An antibody against a Streptomyces YCII-related protein

A glycine sits in one helix of the YCII-related domain-containing protein from Streptomyces spiralis, leaving a bare spot among larger side chains. It belongs to a helical surface rich in acidic residues, the target of the antibody Fv followed here. All structures and changes in binding below are computed, not measured.

Target: MWYLVELEYIPDKFAPVRPDHRNYLVGLTREGKLGFAGRFDDDSGGVFLYGPGTEQELQTLMDNDPYILEGVVARRTVRPFVPGVAFGLLPEDHYE

Starting antibody: VH: EVQLQQSGTVLARPGASVKMSCEASGYTFTYYWLHWVKQRPGQGLEWIGAIWPSVGDTSYIQKFKGKAKLTAVTSTTSVYMELSSLTNEDSAVYYCTLYVFTLHKDYWGQGTLVTVSA VL: EIVLTQSPVTLSVTPGDSVSLSCRASRDVEGSFHWFQQTSHESPRLLIKYASKSMSGIPSRFSGSGSGTDFTLSINSVETEDFGMYFCQQADDGPYTFGGGTKLEIK

Computed backbone of the complex, before any changes:
Amino acid sequence: MWYLVELEYIPDKFAPVRPDHRNYLVGLTREGKLGFAGRFDDDSGGVFLYGPGTEQELQTLMDNDPYILEGVVARRTVRPFVPGVAFGLLPEDHYE
Amino acid sequence: EVQLQQSGTVLARPGASVKMSCEASGYTFTYYWLHWVKQRPGQGLEWIGAIWPSVGDTSYIQKFKGKAKLTAVTSTTSVYMELSSLTNEDSAVYYCTLYVFTLHKDYWGQGTLVTVSA
Amino acid sequence: EIVLTQSPVTLSVTPGDSVSLSCRASRDVEGSFHWFQQTSHESPRLLIKYASKSMSGIPSRFSGSGSGTDFTLSINSVETEDFGMYFCQQADDGPYTFGGGTKLEIK
Repeated sequence: MWYLVELEYIPDKFAPVRPDHRNYLVGLTREGKLGFAGRFDDDSGGVFLYGPGTEQELQTLMDNDPYILEGVVARRTVRPFVPGVAFGLLPEDHYE
Repeated sequence: EVQLQQSGTVLARPGASVKMSCEASGYTFTYYWLHWVKQRPGQGLEWIGAIWPSVGDTSYIQKFKGKAKLTAVTSTTSVYMELSSLTNEDSAVYYCTLYVFTLHKDYWGQGTLVTVSA
Repeated sequence: EIVLTQSPVTLSVTPGDSVSLSCRASRDVEGSFHWFQQTSHESPRLLIKYASKSMSGIPSRFSGSGSGTDFTLSINSVETEDFGMYFCQQADDGPYTFGGGTKLEIK
């Protein structure tokens, strides 16, 4: 199972948490539980592809996001997703 | 309950190596970075580095690259730090530490004292 | 690497005094900045995360403020259990770094 997640951020609250959020997401990609993550150009939110995993596992991972736990997310939408075509998006060193 | 249990005191000679352990329990070991911090007697804290246990991905501060090596064994939920080419400057307490996001809490091991003397 | 400079190095105070501890970062850390306490013979503990968010169970006399490069930990009416070491940490850019510490001691 895969889930496509969109988060809307609360302005002025997310930036201090971003390093923890980024480190968590990097760890999830290493674990094979996150296909990609990115933010909108205006920093209003982000998009995340969680999976593969069980629905219960992926729900736990989404809820453990530092942005969710620190209360900096105004809105979350979650949709079941079937991955299709992808490329390499970023150079390896972009995560830092 | 989350616990980080560290190995006991080490007495070593200059030039030797030491390997210490941090056994983790009470949380999902593979979902968090585990960090290491040095504290010399009467001095401040120094961040050494961190490890993502499942794949062994590591990050180190420049001072400790080549000095410290972090490894993990997921079957025993343990992280190890090896310090090489020991000098008197390596005499310190070494802590493993963890932040658990769902509990909004930090956890620290009790520390491992390393003493390097001729 | 981001250098954190804490001042003063030592504060000698009487219980009941109010104090401020300063930490300056060598570049903007965007509030990814934490304060730790270490009383004798114990592991450090996190007091304040993200410059101003108190950790659960931390007495209300502790508060944090600041942004960018200048951060302050305030202790209103110091109690005897507060004596010890205080460290700032930045977590904005790896590698993470700590300040040199401020010792809070009884006058």

Antibody residues are labelled heavy or light, and all others are the target's. Numbering runs sequentially along each chain.

Q: What does light Ser32His do in CDR-L1?

A: Computed binding goes down sharply. The serine hydrogen-bonds to the backbone of Pro16 and rests against Pro19, while the mutant cannot be placed reliably. A ring may be too bulky here.

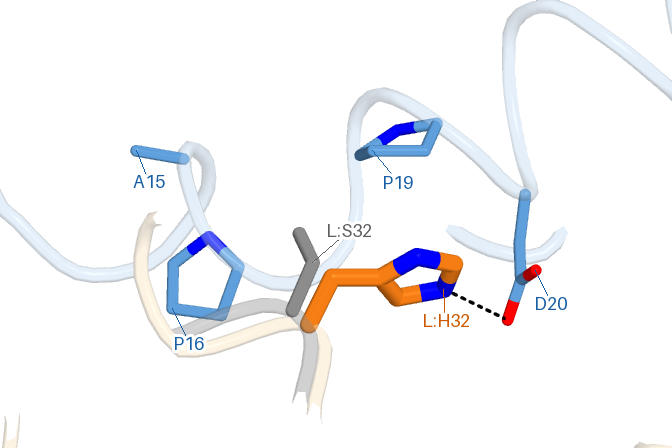
Light Ser32His, with the old side chain gray, the new one orange and target residues, including Pro16 and Pro19, blue. These views use one predicted model apiece and draw its polar contacts as dashes; the text follows the consensus of the predictions, so the two can differ.

Q: How about going smaller, with light Ser32Gly?

A: Computed binding goes down, and the pose is uncertain. Glycine lacks the hydroxyl that reaches Pro16, which suggests that being small is not enough.

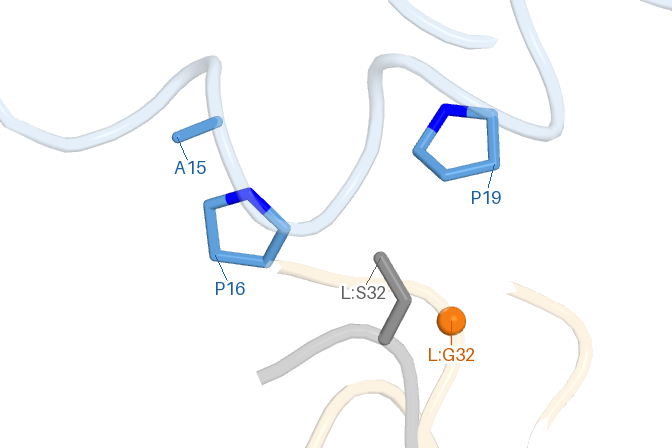
Light Ser32Gly beside Ala15, Pro16 and Pro19.

Q: What happens with light Tyr50Glu in CDR-L2 plus light Asp92Gln in CDR-L3?

A: Computed binding holds about level, and the parent sequence stays. The tyrosine touches Pro16, Val17 and Glu70 and hydrogen-bonds to Asp20. Glutamate keeps Pro16 but brings a like charge near Asp20, while the glutamine settles against Pro19. The swaps may offset each other.

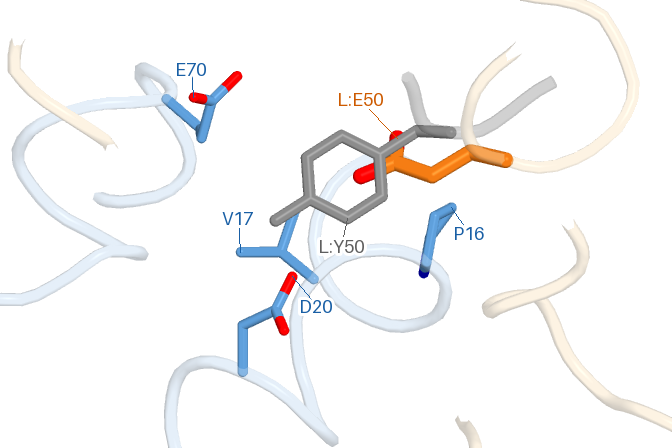
Light Tyr50Glu with Pro16, Val17, Asp20 and Glu70.

Q: And a positive charge there, light Tyr50Lys?

A: This sends computed binding far down. Lysine might seem suited to Asp20 and Glu70, but it gives up the ring's broad contact, and no dependable pose emerges.

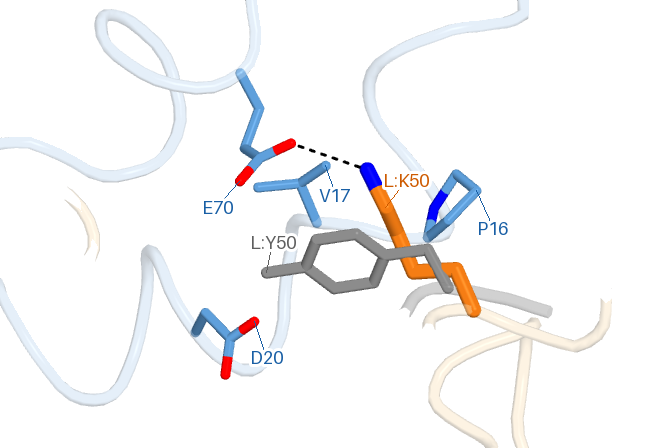
Light Tyr50Lys with Pro16, Val17, Asp20 and Glu70.

Q: How does heavy Thr102Leu in CDR-H3 fare alongside light Ser32Phe?

A: Computed binding goes down steeply, leaving the placement unclear. The threonine lies against Asn64 and Leu69 in the parent sequence. Phenylalanine may crowd Pro16, but neither swap can be blamed alone.

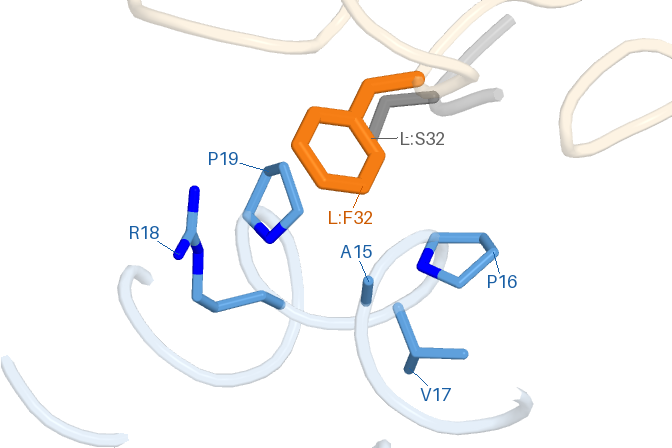
Light Ser32Phe beside the target stretch from Ala15 to Pro19.

Q: What comes of light Gly31Pro in CDR-L1?

A: Down goes computed binding, by a wide margin. The glycine only grazes Pro16, and the mutant has no trustworthy pose, so contacts explain little. Proline may distort the loop.

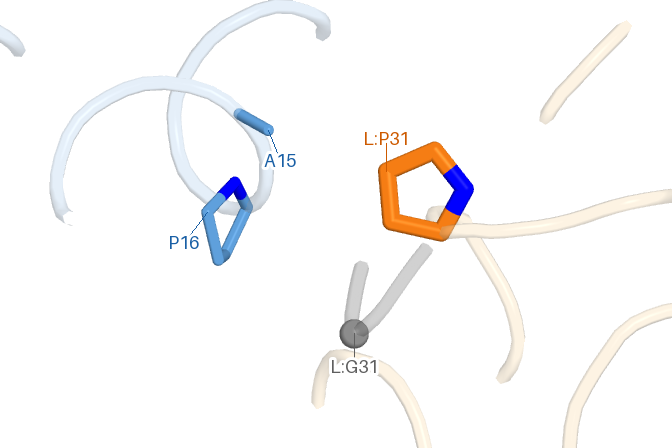
Light Gly31Pro near Ala15 and Pro16.

Q: What about heavy Trp52Leu in CDR-H2?

A: Computed binding goes up, and this mutant becomes the parent sequence. Tryptophan covers Gly27, the helix glycine, and hydrogen-bonds to its backbone. Leucine loses that bond but touches Val26, Gly27 and Arg30, while heavy Thr30 replaces heavy Ser54 in bonding to Glu31. The gain may reflect this resettling along the helix.

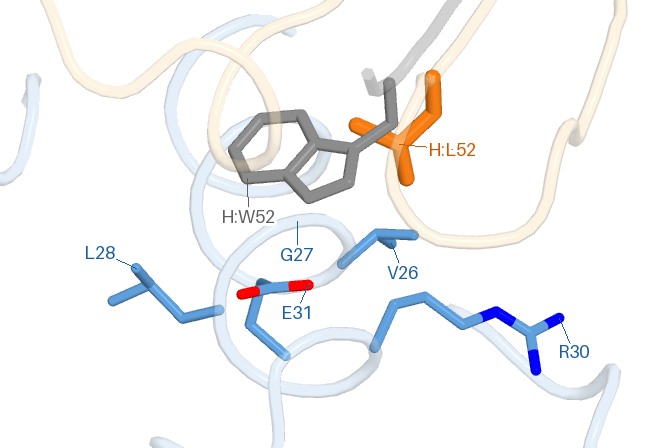
Heavy Trp52Leu with Val26, Gly27, Arg30 and Glu31.

Q: How does light Tyr50Asn compare?

A: Computed binding goes down a long way, with no reliable pose. Asparagine can form hydrogen bonds, but is probably too short to reach Asp20 while covering Pro16 and Val17 as tyrosine does.

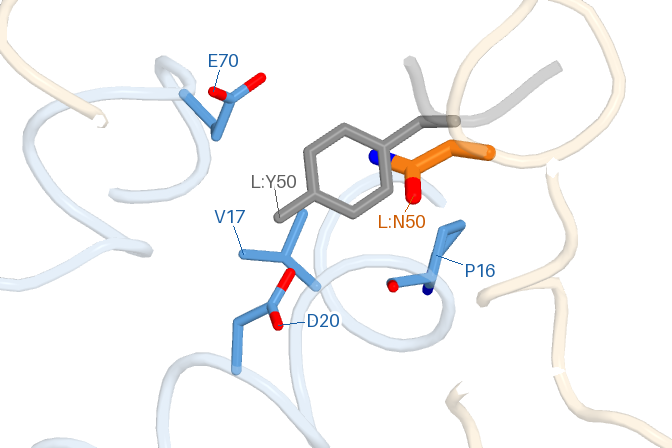
Light Tyr50Asn with Pro16, Val17, Asp20 and Glu70.

Q: What does heavy Thr102Lys bring?

A: It takes computed binding up and joins the parent sequence. Threonine now only brushes Asn64 and Leu69, and lysine brushes those plus Asp63. Elsewhere, the Glu31 hydrogen bond returns to heavy Ser54. Direct contacts hardly explain the gain, though a positive charge may suit the acidic surroundings.

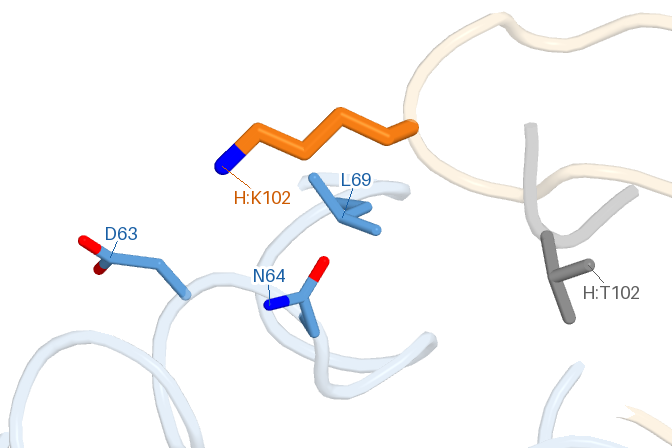
Heavy Thr102Lys near Asp63, Asn64 and Leu69, with the old binder laid onto the new pose.

Q: What follows from light Ser32Ile with light Lys53Tyr in CDR-L2?

A: Computed binding goes down heavily, and the complex is uncertain. The pair removes both the hydroxyl that bonds to Pro16 and the charge that forms a salt bridge with Glu70. Either loss could matter.

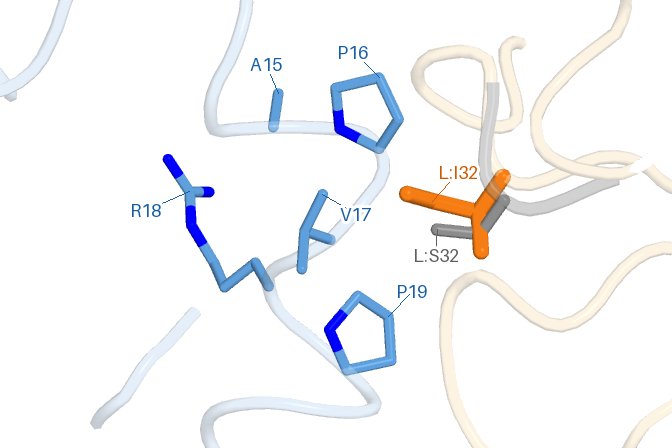
Light Ser32Ile beside the target stretch from Ala15 to Pro19.

Q: How does CDR-H3 take heavy Phe101Met?

A: Computed binding goes far down. Phenylalanine presses against Asp20 and Pro66, spanning two parts of the site. Methionine touches Pro66, Leu69 and Glu70 but lets go of Asp20, so the ring's span appears important.

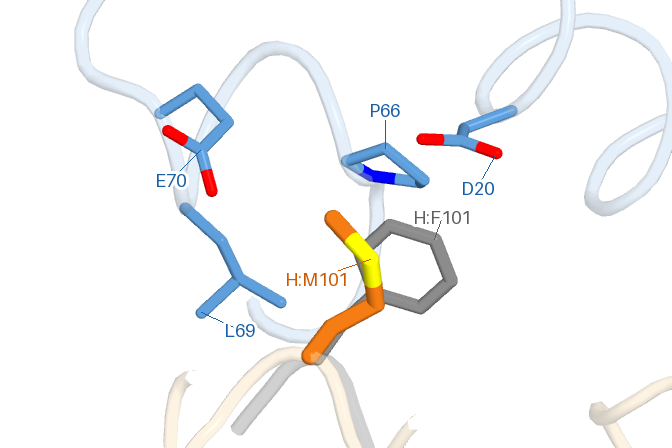
Heavy Phe101Met among Asp20, Pro66, Leu69 and Glu70.

Q: What if CDR-L1 carries light Glu30Trp and light Gly31Ile?

A: Together they drive computed binding sharply down, with no credible pose. The original residues merely skim the region around Pro16. Added bulk or lost loop flexibility could be responsible, and the two effects are not separated.

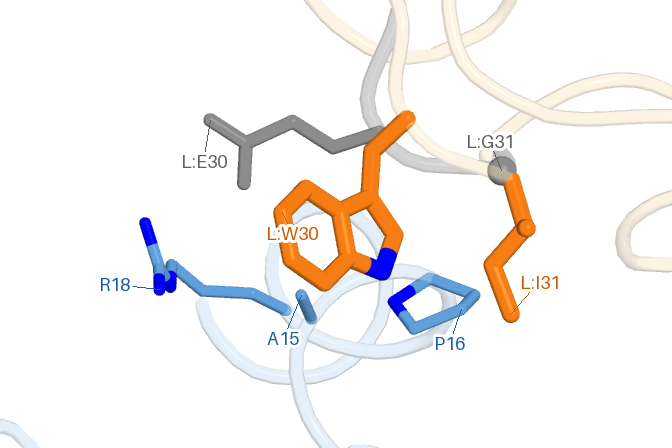
Light Glu30Trp and light Gly31Ile near Ala15, Pro16 and Arg18, laid onto the earlier design's pose.

Q: And heavy Asp57Leu in CDR-H2 with light Ala91Asn in CDR-L3?

A: Computed binding goes up, and both swaps enter the parent sequence. Leucine gives up a salt bridge with Arg30 but still lies against it. Where alanine scarcely reaches Pro19, asparagine hydrogen-bonds to Asp20. That bond plausibly helps, although the credit belongs to the pair.

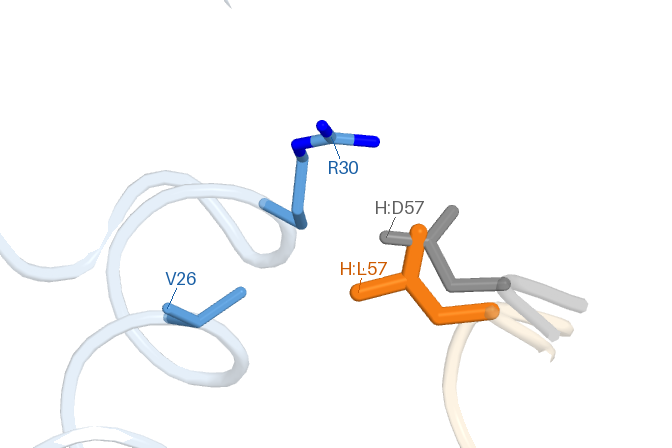
Heavy Asp57Leu beside Val26 and Arg30.

Q: What is the effect of heavy Tyr31Lys in CDR-H1?

A: Computed binding goes down markedly. The tyrosine nestles against Tyr24, Leu28, Leu61 and Asn64, a largely hydrophobic patch that probably suits a ring better than a charge. The mutant's placement is unresolved.

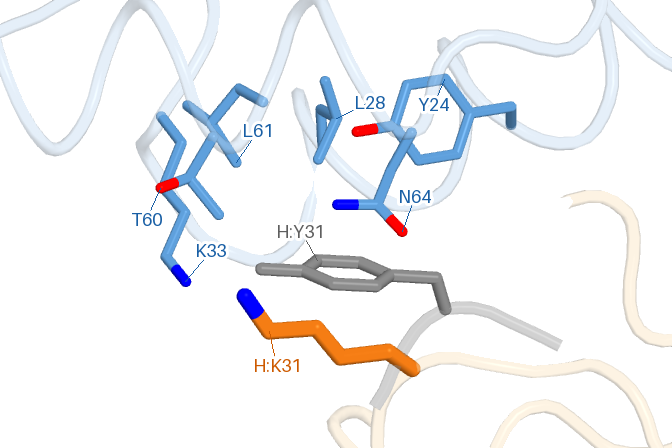
Heavy Tyr31Lys near Tyr24, Leu28, Leu61 and Asn64, laid onto the earlier design's pose.

Q: How does heavy Phe101Met behave in the current parent sequence?

A: Computed binding goes down again, though less severely. Methionine keeps Pro66 and reaches Leu69 but loses Asp20, and heavy His104 loses its contacts with Leu69 and Glu70.

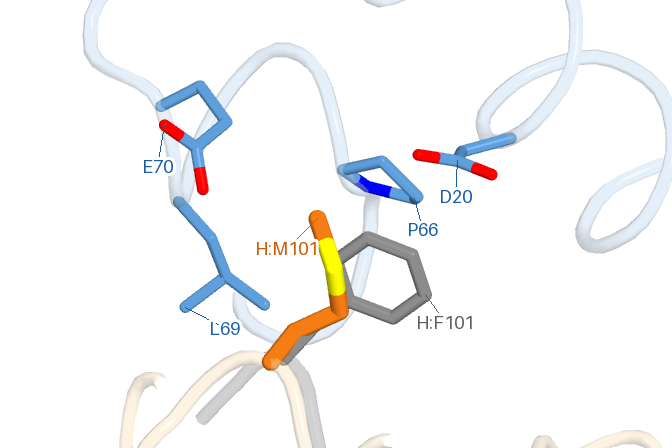
Heavy Phe101Met with Asp20, Pro66, Leu69 and Glu70.

Q: What about reversing an earlier swap, with heavy Leu52Trp?

A: Up goes computed binding, and tryptophan returns to the parent sequence. Leucine by now touches only Gly27. Tryptophan covers Tyr24, Gly27 and Leu28 and hydrogen-bonds to Glu31 and the Gly27 backbone. That is more than it does in the starting antibody, so the intervening swaps may have changed how the ring fits.

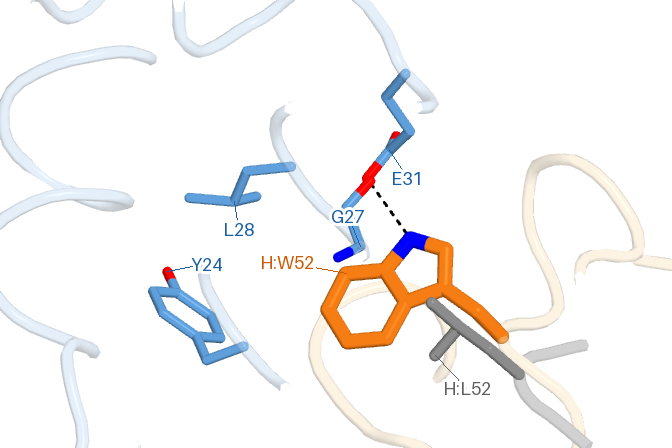
Heavy Leu52Trp with Tyr24, Gly27, Leu28 and Glu31.

Q: Where does heavy Lys102Val lead?

A: Computed binding goes down, so lysine stays. Valine makes firmer contact with Leu69, yet the salt bridge between light Lys49 and Asp20 disappears. Charge may count for more than close packing at this position.

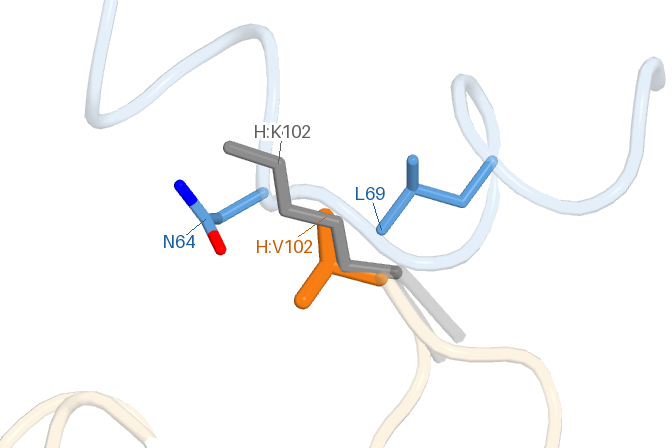
Heavy Lys102Val near Asn64 and Leu69.

The best design carries heavy Asp57Leu, heavy Thr102Lys and light Ala91Asn. Its computed binding is far above that of the starting antibody, and its interface is predicted with confidence.

Final antibody: VH: EVQLQQSGTVLARPGASVKMSCEASGYTFTYYWLHWVKQRPGQGLEWIGAIWPSVGLTSYIQKFKGKAKLTAVTSTTSVYMELSSLTNEDSAVYYCTLYVFKLHKDYWGQGTLVTVSA VL: EIVLTQSPVTLSVTPGDSVSLSCRASRDVEGSFHWFQQTSHESPRLLIKYASKSMSGIPSRFSGSGSGTDFTLSINSVETEDFGMYFCQQNDDGPYTFGGGTKLEIK

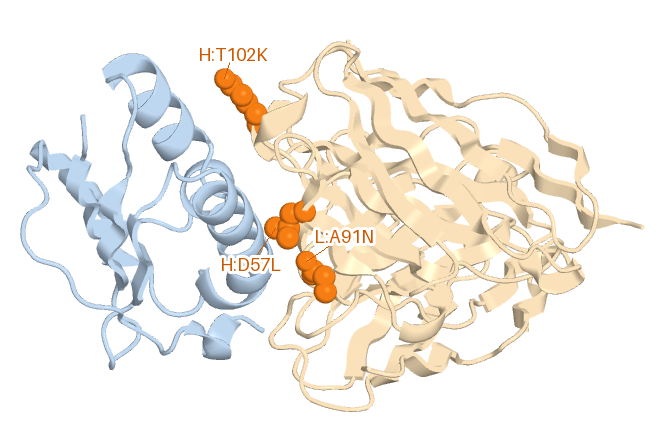
The whole final complex, with the target pale blue, the antibody pale orange and side chains that differ from the start as orange spheres.

The predictions favor aromatic side chains across this target's helices: heavy Tyr31 against Leu61 and Asn64, heavy Phe101 spanning Asp20 and Pro66, and light Tyr50 over Pro16 and Val17. Gly27 takes a hydrophobic cover from heavy position 52, with leucine preferred in the starting context and tryptophan in the final one.

Around these rings, they favor hydrogen-bond donors and positive charges facing the target's acids. Light Lys49, light Tyr50 and light Asn91 meet Asp20, light Lys53 meets Glu70, and heavy Lys102 is preferred despite scant contact. The salt bridge to Arg30 appears dispensable, at least when heavy Leu57 comes with light Asn91. The predictions argue against trading the rings at heavy 31, heavy 101 or light 50 for flexible side chains, and against adding bulk or rigidity to CDR-L1 beside Pro16, where light Gly31 and the small hydroxyl of light Ser32 fare best.